# A helical minibinder against a Pseudomonas DUF3486 family protein

Target, a DUF3486 family protein from Pseudomonas: MGKKSTIDTLPEGLRAELLSNYRTHPAWTINDHTDWLSDKGFEISRSAVHRYLTTRSSIPLTPEQQMFAEQVRLSCLEVAASVYKGEDPEGLMLVAERLLSWVRTLD

Starting binder, 79 residues: SFKMMKLMRLSMKFRKEFKKSLKKAIKDFREKKKKKKKKKEDEEEEEEELLFFLARFLRRQYRNFRRKMNRLLEKLEKQ

This is the structural model for those sequences.
């Protein structure tokens, strides 16, 4: 009996967090995700992580998850608008995107 | 649907309270910094500090909102 993917042995909450990291950290490489698991005490091969993330990342958001995501984006825009002193929309959006990136590290 | 209507009401309440909390947080941050600093070069550094502070504020607000949302959804599933 060959060994199944070690990702299937991860706690369900950790698997959900791994998927959340993939969606919220688009600049992370697969090695970054693998290192994150190693820091949690789980040694999973790069290829297993890559397969899991690429096959599961297309799961559509539930309406509840989409509502939450929209609220986060609105709040980031509101914060950016409250502190941005320029009048160009491109600069405002850069501030909002910086905020969004930081907020998403919690997911 | 009934579930989504309840979630929208929670979101509207969160939005109203968030606006109040944001104004207060910015005011309190700037008040504290005015007592400590006075130089022009510090203004750019202060703006970066404000953004970092507000990012942490946002994280806290949405952690609390996510918790309230999950609790509401759990309650509705038991009915």
């Amino acid at each position: 009996m060959g060994k199944k993917s070690t990702i299937d042995t991860l706690p369900e909450g950790l698997r959900a967090e791994l998927l959340s990291n993939y969606r919220t950290h688009p600049a992370w490489t697969i090695n970054d995700h693998t290192d994150w698991l190693s820091d949690k005490g789980f040694e999973i091969s790069r290829s297993a992580v890559h397969r899991y993330l690429t096959t599961r990342s297309s799961i559509p958001l539930t309406p509840e998850q989409q509502m939450f995501a929209e609220q986060v984006r609105l709040s980031c825009l509101e914060v950016a608008a409250s502190v941005y002193k320029g009048e160009d929309p491109e600069g405002l959006m850069l501030v909002a995107e910086r905020l969004l990136s930081w907020v998403r590290t919690l997911d | 649907s009934f579930k989504m209507m309840k979630l929208m009401r929670l979101s509207m309440k969160f939005r109203k309270e968030f606006k109040k909390s944001l104004k207060k947080a910015i005011k309190d941050f700037r008040e504290k910094k005015k007592k400590k600093k006075k130089k022009k070069e510090d203004e750019e550094e202060e703006e970066e500090e404000l953004l970092f502070f507000l990012a942490r504020f946002l994280r806290r607000q949405y952690r609390n909102f996510r918790r309230k949302m999950n609790r509401l959804l759990e309650k509705l599933e038991k009915q």

The site lay on the target's C-terminal helices, where hydrophobic residues such as F68, V79, L99 and W102 were interspersed with polar ones such as Q71, S75 and E78. Binder helix 1 ran from target P63 to V79, and helix 2 lay alongside it, also reaching L99, W102 and L106. All structures and binding effects described here were computed, and none was measured.

Each step was compared with the reference, the best design up to that point. Substitutions always refer to the binder.

## Helix 2 and the surface around Q71

The first step, R59P, replaced a helix 2 arginine that lay against target L106. Predicted binding dropped sharply, and the variant could not be placed reliably on the target. Proline lacks the amide hydrogen needed for helical hydrogen bonding, so it probably distorted the helix.

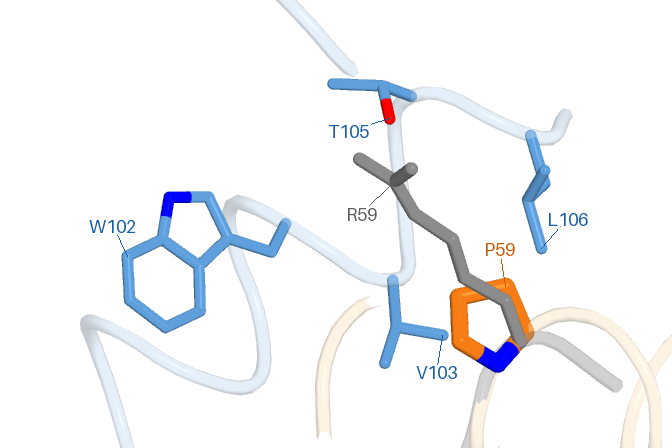
R59P laid onto the earlier pose near target W102, V103 and L106, with the old side chain gray, the new one orange and target residues blue. In every panel, a dashed line is a polar contact in that particular model; some don't hold up in repeat predictions, and the text doesn't count them.

S11D changed a helix 1 serine resting on target Q71. The variant was predicted to underperform the reference. Aspartate formed a hydrogen bond with Q71, but binder R15 lost its bond to that residue's backbone, and contacts from F65 to Q71 and L51 to target W102 disappeared. A charge at this position may have cost more than the new bond returned.

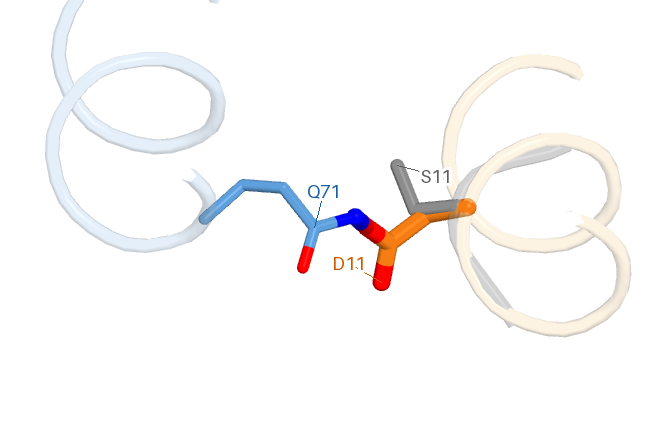
S11D beside target Q71, with the old binder laid onto the new pose.

L50V shortened the helix 2 leucine that met target V83. The computed verdict was strongly unfavorable, with no dependable binding mode. Valine has less reach than leucine and is a poorer helix former, and either property could have been responsible.

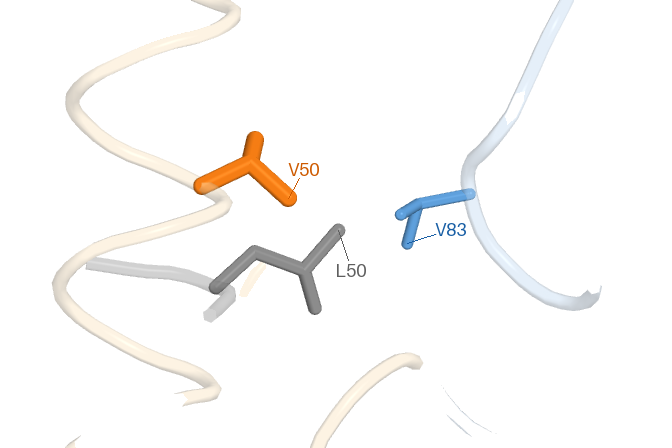
L50V beside target V83.

F65L replaced a helix 2 phenylalanine lying against target F68 and Q71. Predicted binding rose, and the variant became the reference. Leucine kept the same partners, so the contacts did not explain the gain, although an aromatic ring was evidently not required.

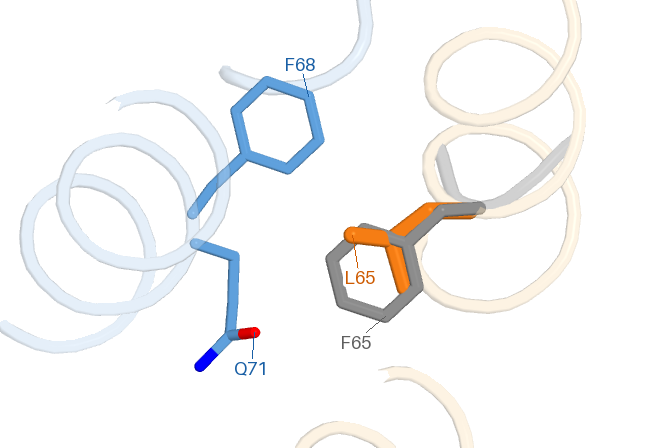
F65L beside target F68 and Q71, with the old binder laid onto the new pose.

## The margins of the site

E47F/R66K altered two distant positions on helix 2. E47 had formed a salt bridge with target K85, while R66 had touched A27, T29 and F68, bonded to the A27 backbone and paired with D107. The variant was predicted to outperform the reference and replaced it. F47 settled onto target V83 and V95, binder L51 also reached V95, and K66 retained only F68. The larger hydrophobic patch plausibly outweighed the lost salt bridges, which often contribute little when exposed, but neither substitution was tested alone.

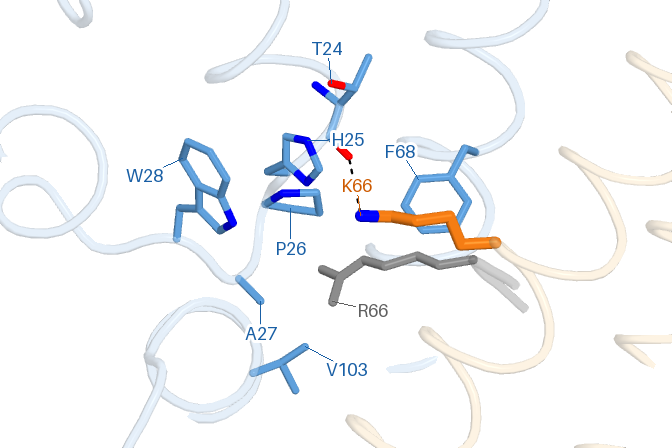
R66K with target residues T24 to W28, F68 and V103.

F18M/A55Q changed a helix 1 ring covering target S75, E78 and V79, and a helix 2 alanine facing W102. The prediction was strongly unfavorable, and no convincing complex emerged. Methionine may have covered the surface less well, or glutamine may have crowded the tryptophan.

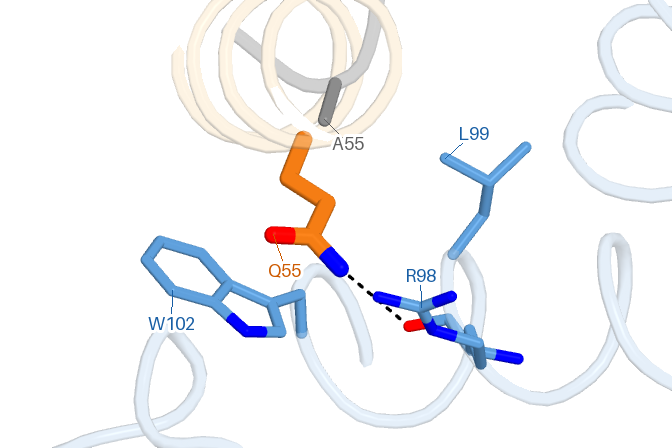
A55Q near target R98, L99 and W102.

M4V/F14L affected helix 1, where M4 touched target P63 and M67, and F14 only grazed Q71 and S75. Modelled binding fell steeply. V4 kept P63 but not M67, and L14 made no consistent contact. Binder Y62 gained target F68, but the K3 salt bridge to E64 was lost, as were contacts from F18 to V79 and L51 to V95. Such scattered changes suggested that the smaller side chains had altered how the helices sat.

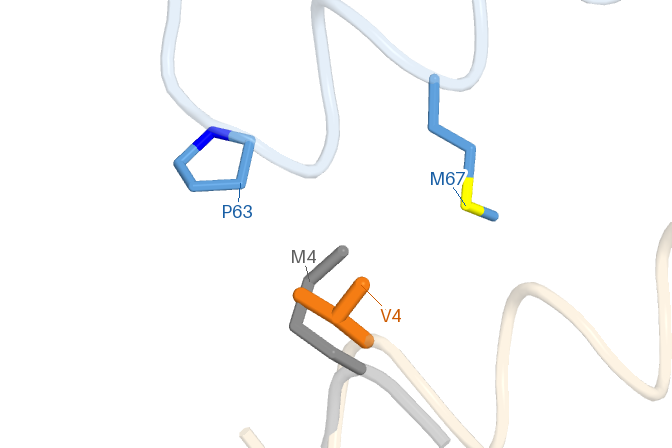
M4V beside target P63 and M67.

## Helix 2 against V79, L99 and W102

L58F/R59I replaced a leucine nestled among target S75, C76, V79, L99 and V103, and an arginine now paired with D107. The variant was predicted to fall far short of the reference, and its position on the target was uncertain. The ring may have overfilled the pocket, although isoleucine also removed the charge that paired with D107.

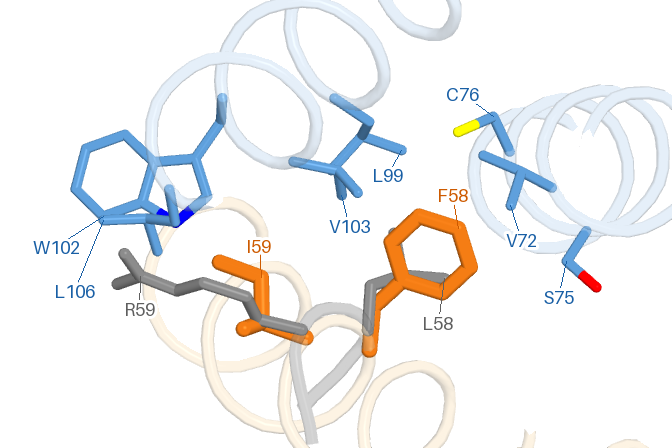
L58F/R59I with target S75, C76, L99, W102, V103 and L106.

F52K exchanged a phenylalanine that only brushed target W102. The computed effect was neutral, and the substitution was not kept. Lysine lay against W102, suggesting that its aliphatic stem served as well as a ring at this peripheral position.

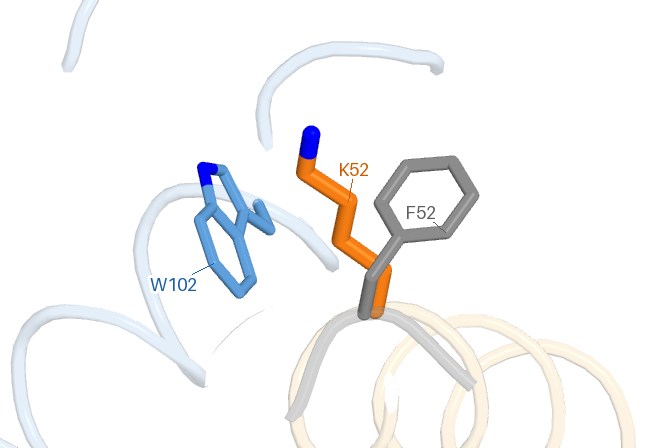
F52K beside target W102.

L58Y changed only the leucine in the pocket lined by target C76, V79, L99 and V103. Predicted binding dropped greatly, and no credible pose was found. Tyrosine probably brought too much bulk, together with a hydroxyl that is costly to bury.

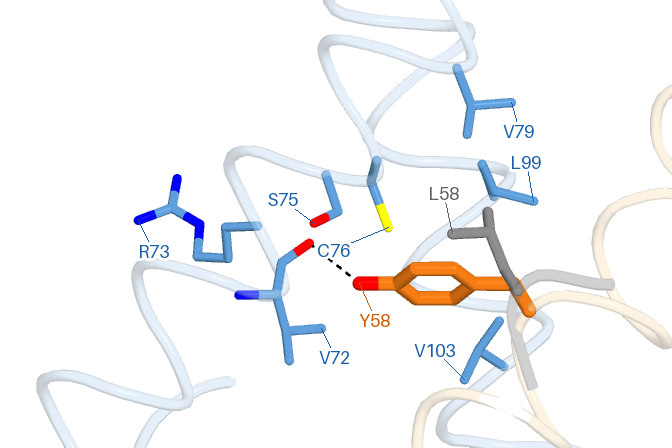
L58Y among target V72, S75, C76, V79, L99 and V103.

L54V shortened a leucine in contact with target V79. The variant was predicted to perform far below the reference. Valine still touched V79, but binder L51 lost target V95, and Y62 lost its hydrogen bond to the V72 backbone while gaining F68. The shorter, β-branched side chain may have shifted helix 2, even though its own contact survived.

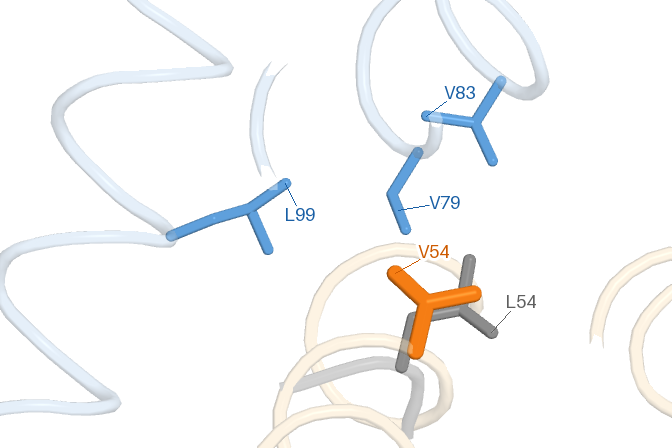
L54V near target V79, V83 and L99.

L22M/L58Q replaced the helix 1 leucine over target E78 and V79, and the pocket leucine of helix 2. The computed outcome was strongly unfavorable, with no well-defined complex. Burying an amide among mostly nonpolar residues was the likelier cause, although methionine could have contributed.

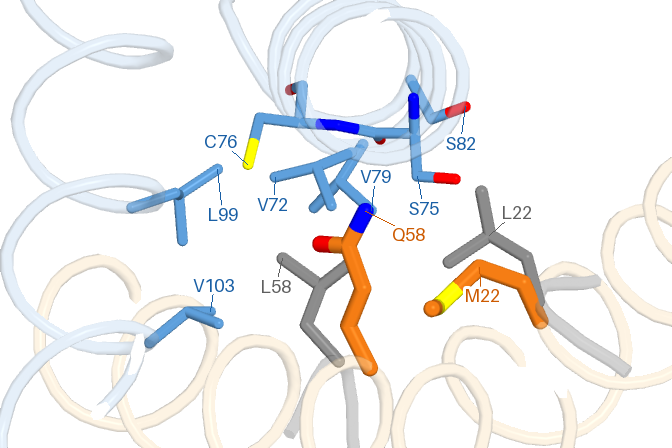
L22M/L58Q laid onto the earlier pose, with target S75, C76, V79, S82, L99 and V103.

E48Q neutralized the glutamate that formed a salt bridge with target R98. Predicted binding stayed level, and the reference was retained. Glutamine made a hydrogen bond with R98 instead, so the charge itself appeared dispensable.

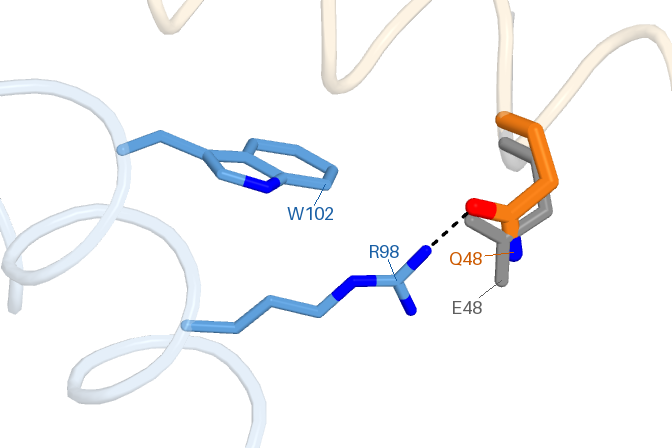
E48Q near target R98 and W102.

## The Q71 to E78 face and the neighboring helix

R15K/K19E changed two basic residues of helix 1. R15 had hydrogen bonded to target Q71 and S75, touched L74 and paired with E78, against which K19 also lay. The variant was predicted to underperform the reference. K15 kept only the salt bridge, E19 placed a like charge near E78, and binder F18 and L22 lost contact with that glutamate. The loss of arginine's hydrogen bonds and the added repulsion probably outweighed new contacts at binder M4, S11 and L54.

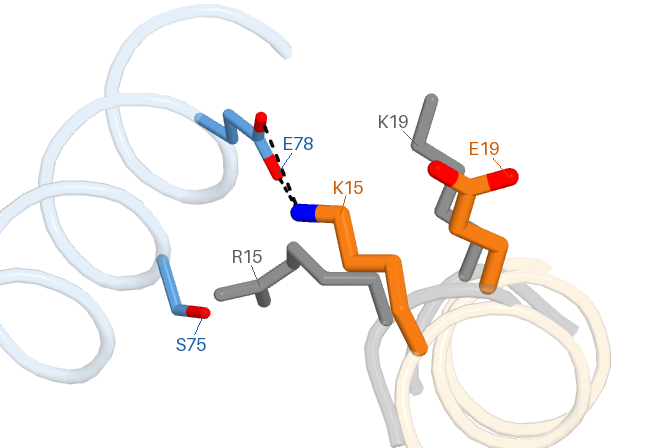
R15K/K19E near target S75 and E78, with the old binder laid onto the new pose.

L58D/L73Q replaced the leucine enclosed by target V79, L99 and V103, and another that rested on E64. The prediction was heavily unfavorable and gave no trustworthy pose. A carboxylate is expensive to bury in such a pocket, which would fit the other results at position 58, but the effect of L73Q could not be separated.

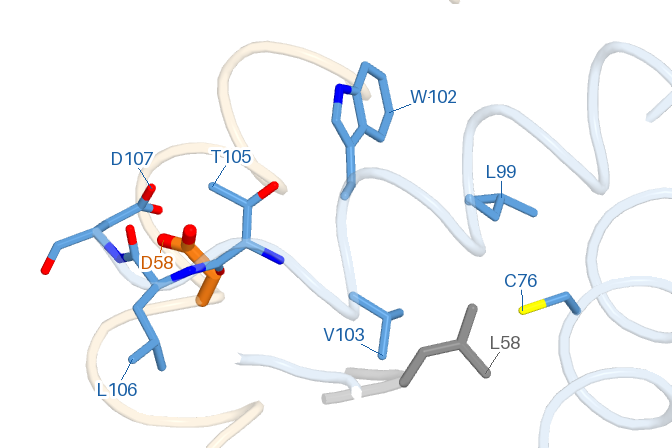
L58D laid onto the earlier pose, near target C76, L99, W102, V103 and L106.

R59K/L65Y altered the arginine paired with target D107 and the leucine against F68 and Q71. Modelled binding was essentially unchanged, and neither substitution was carried forward. K59 kept the salt bridge and added packing on L106 and D107 and hydrogen bonds to the V103 and L106 backbones, while Y65 kept leucine's partners. Both may have been tolerated, or a gain at one position may have masked a loss at the other.

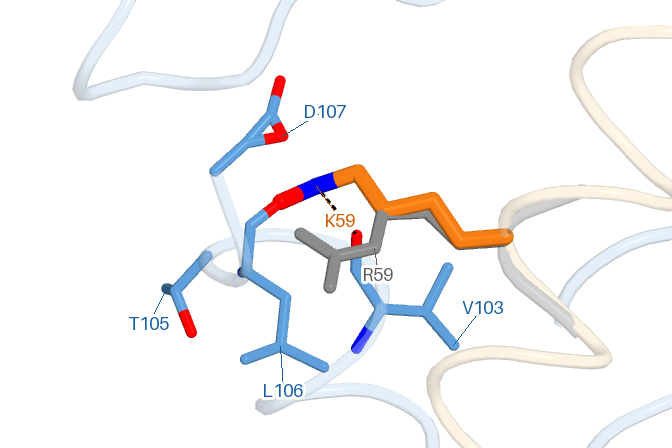
R59K beside target V103, T105, L106 and D107.

S11I/Y62L changed the serine on target Q71 and a helix 2 tyrosine that touched V72, S75 and V103 and bonded to the V72 backbone. The variant was predicted to outperform the reference and took its place. I11 reached target M67 as well as Q71, whereas L62 touched only V72, and binder K19 drew away from E78. Added nonpolar contact at position 11 would be consistent with the poorer result for aspartate, but leucine may also have relieved crowding at 62.

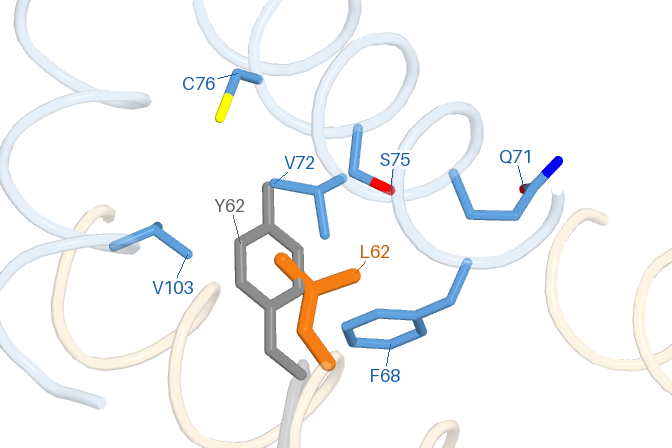
Y62L among target F68, Q71, V72, S75, C76 and V103.

K19I/A55V replaced a lysine now only marginally in contact with target E78, and the alanine against W102. The computed effect was strongly unfavorable, and the binder could not be positioned with confidence. As with glutamine, a larger residue at 55 may have collided with W102, though removing a positive charge near E78 could also have mattered.

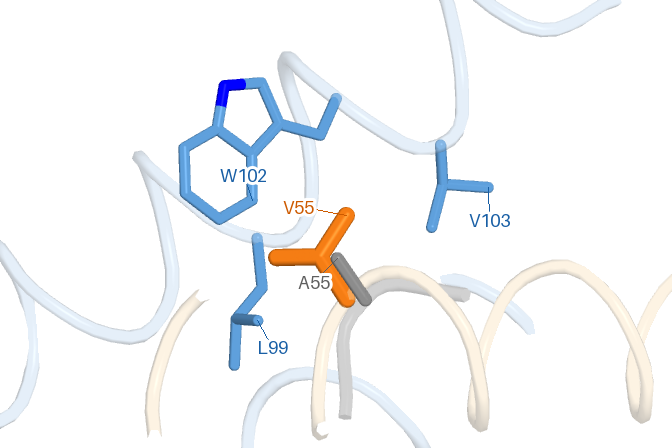
A55V laid onto the earlier pose, near target L99, W102 and V103.

## The resulting interface

The best design carried S11I/E47F/Y62L/F65L/R66K. It was predicted to bind far better than the starting binder, with a confidently modelled interface.

Final binder: SFKMMKLMRLIMKFRKEFKKSLKKAIKDFREKKKKKKKKKEDEEEEFEELLFFLARFLRRQLRNLKRKMNRLLEKLEKQ

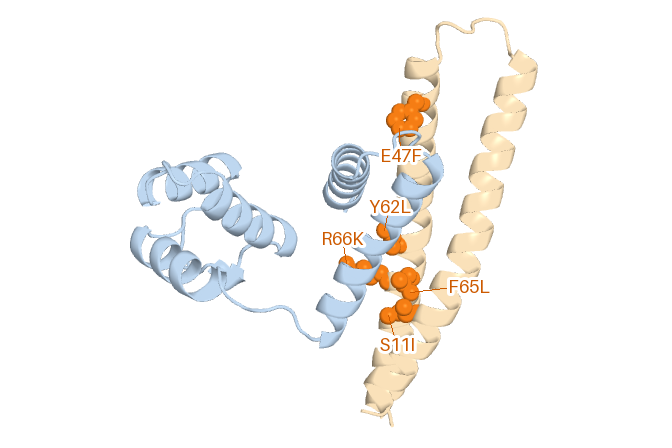
The final complex, with the target pale blue, the binder pale orange and side chains that differ from the start shown as orange spheres.

The predictions favored a closely fitted hydrophobic core on binder helix 2. Leucine was preferred at 58, in the pocket formed by target C76, V79, L99 and V103, and at 50 and 54, against V83 and V79. Alanine at 55 appeared to suit the space beside W102, on evidence from paired substitutions only. Leucine was favored over phenylalanine at 65, against F68 and Q71. The improving pairs added phenylalanine at 47 over V83 and V95 with lysine at 66, and isoleucine at 11 over M67 and Q71 with leucine at 62.

On helix 1, the predictions supported keeping R15 as a polar partner for target Q71, S75 and E78, along with M4, F14, F18 and L22, although each was changed only as part of a pair. The rim was more permissive, accepting glutamine at 48, lysine at 52 and, alongside Y65, lysine at 59. The predictions argued against proline within helix 2, valine at 50 or 54 and aspartate at 11. They also disfavored aromatic, polar or charged residues at 58 and, less certainly, added bulk at 55 or a negative charge facing target E78.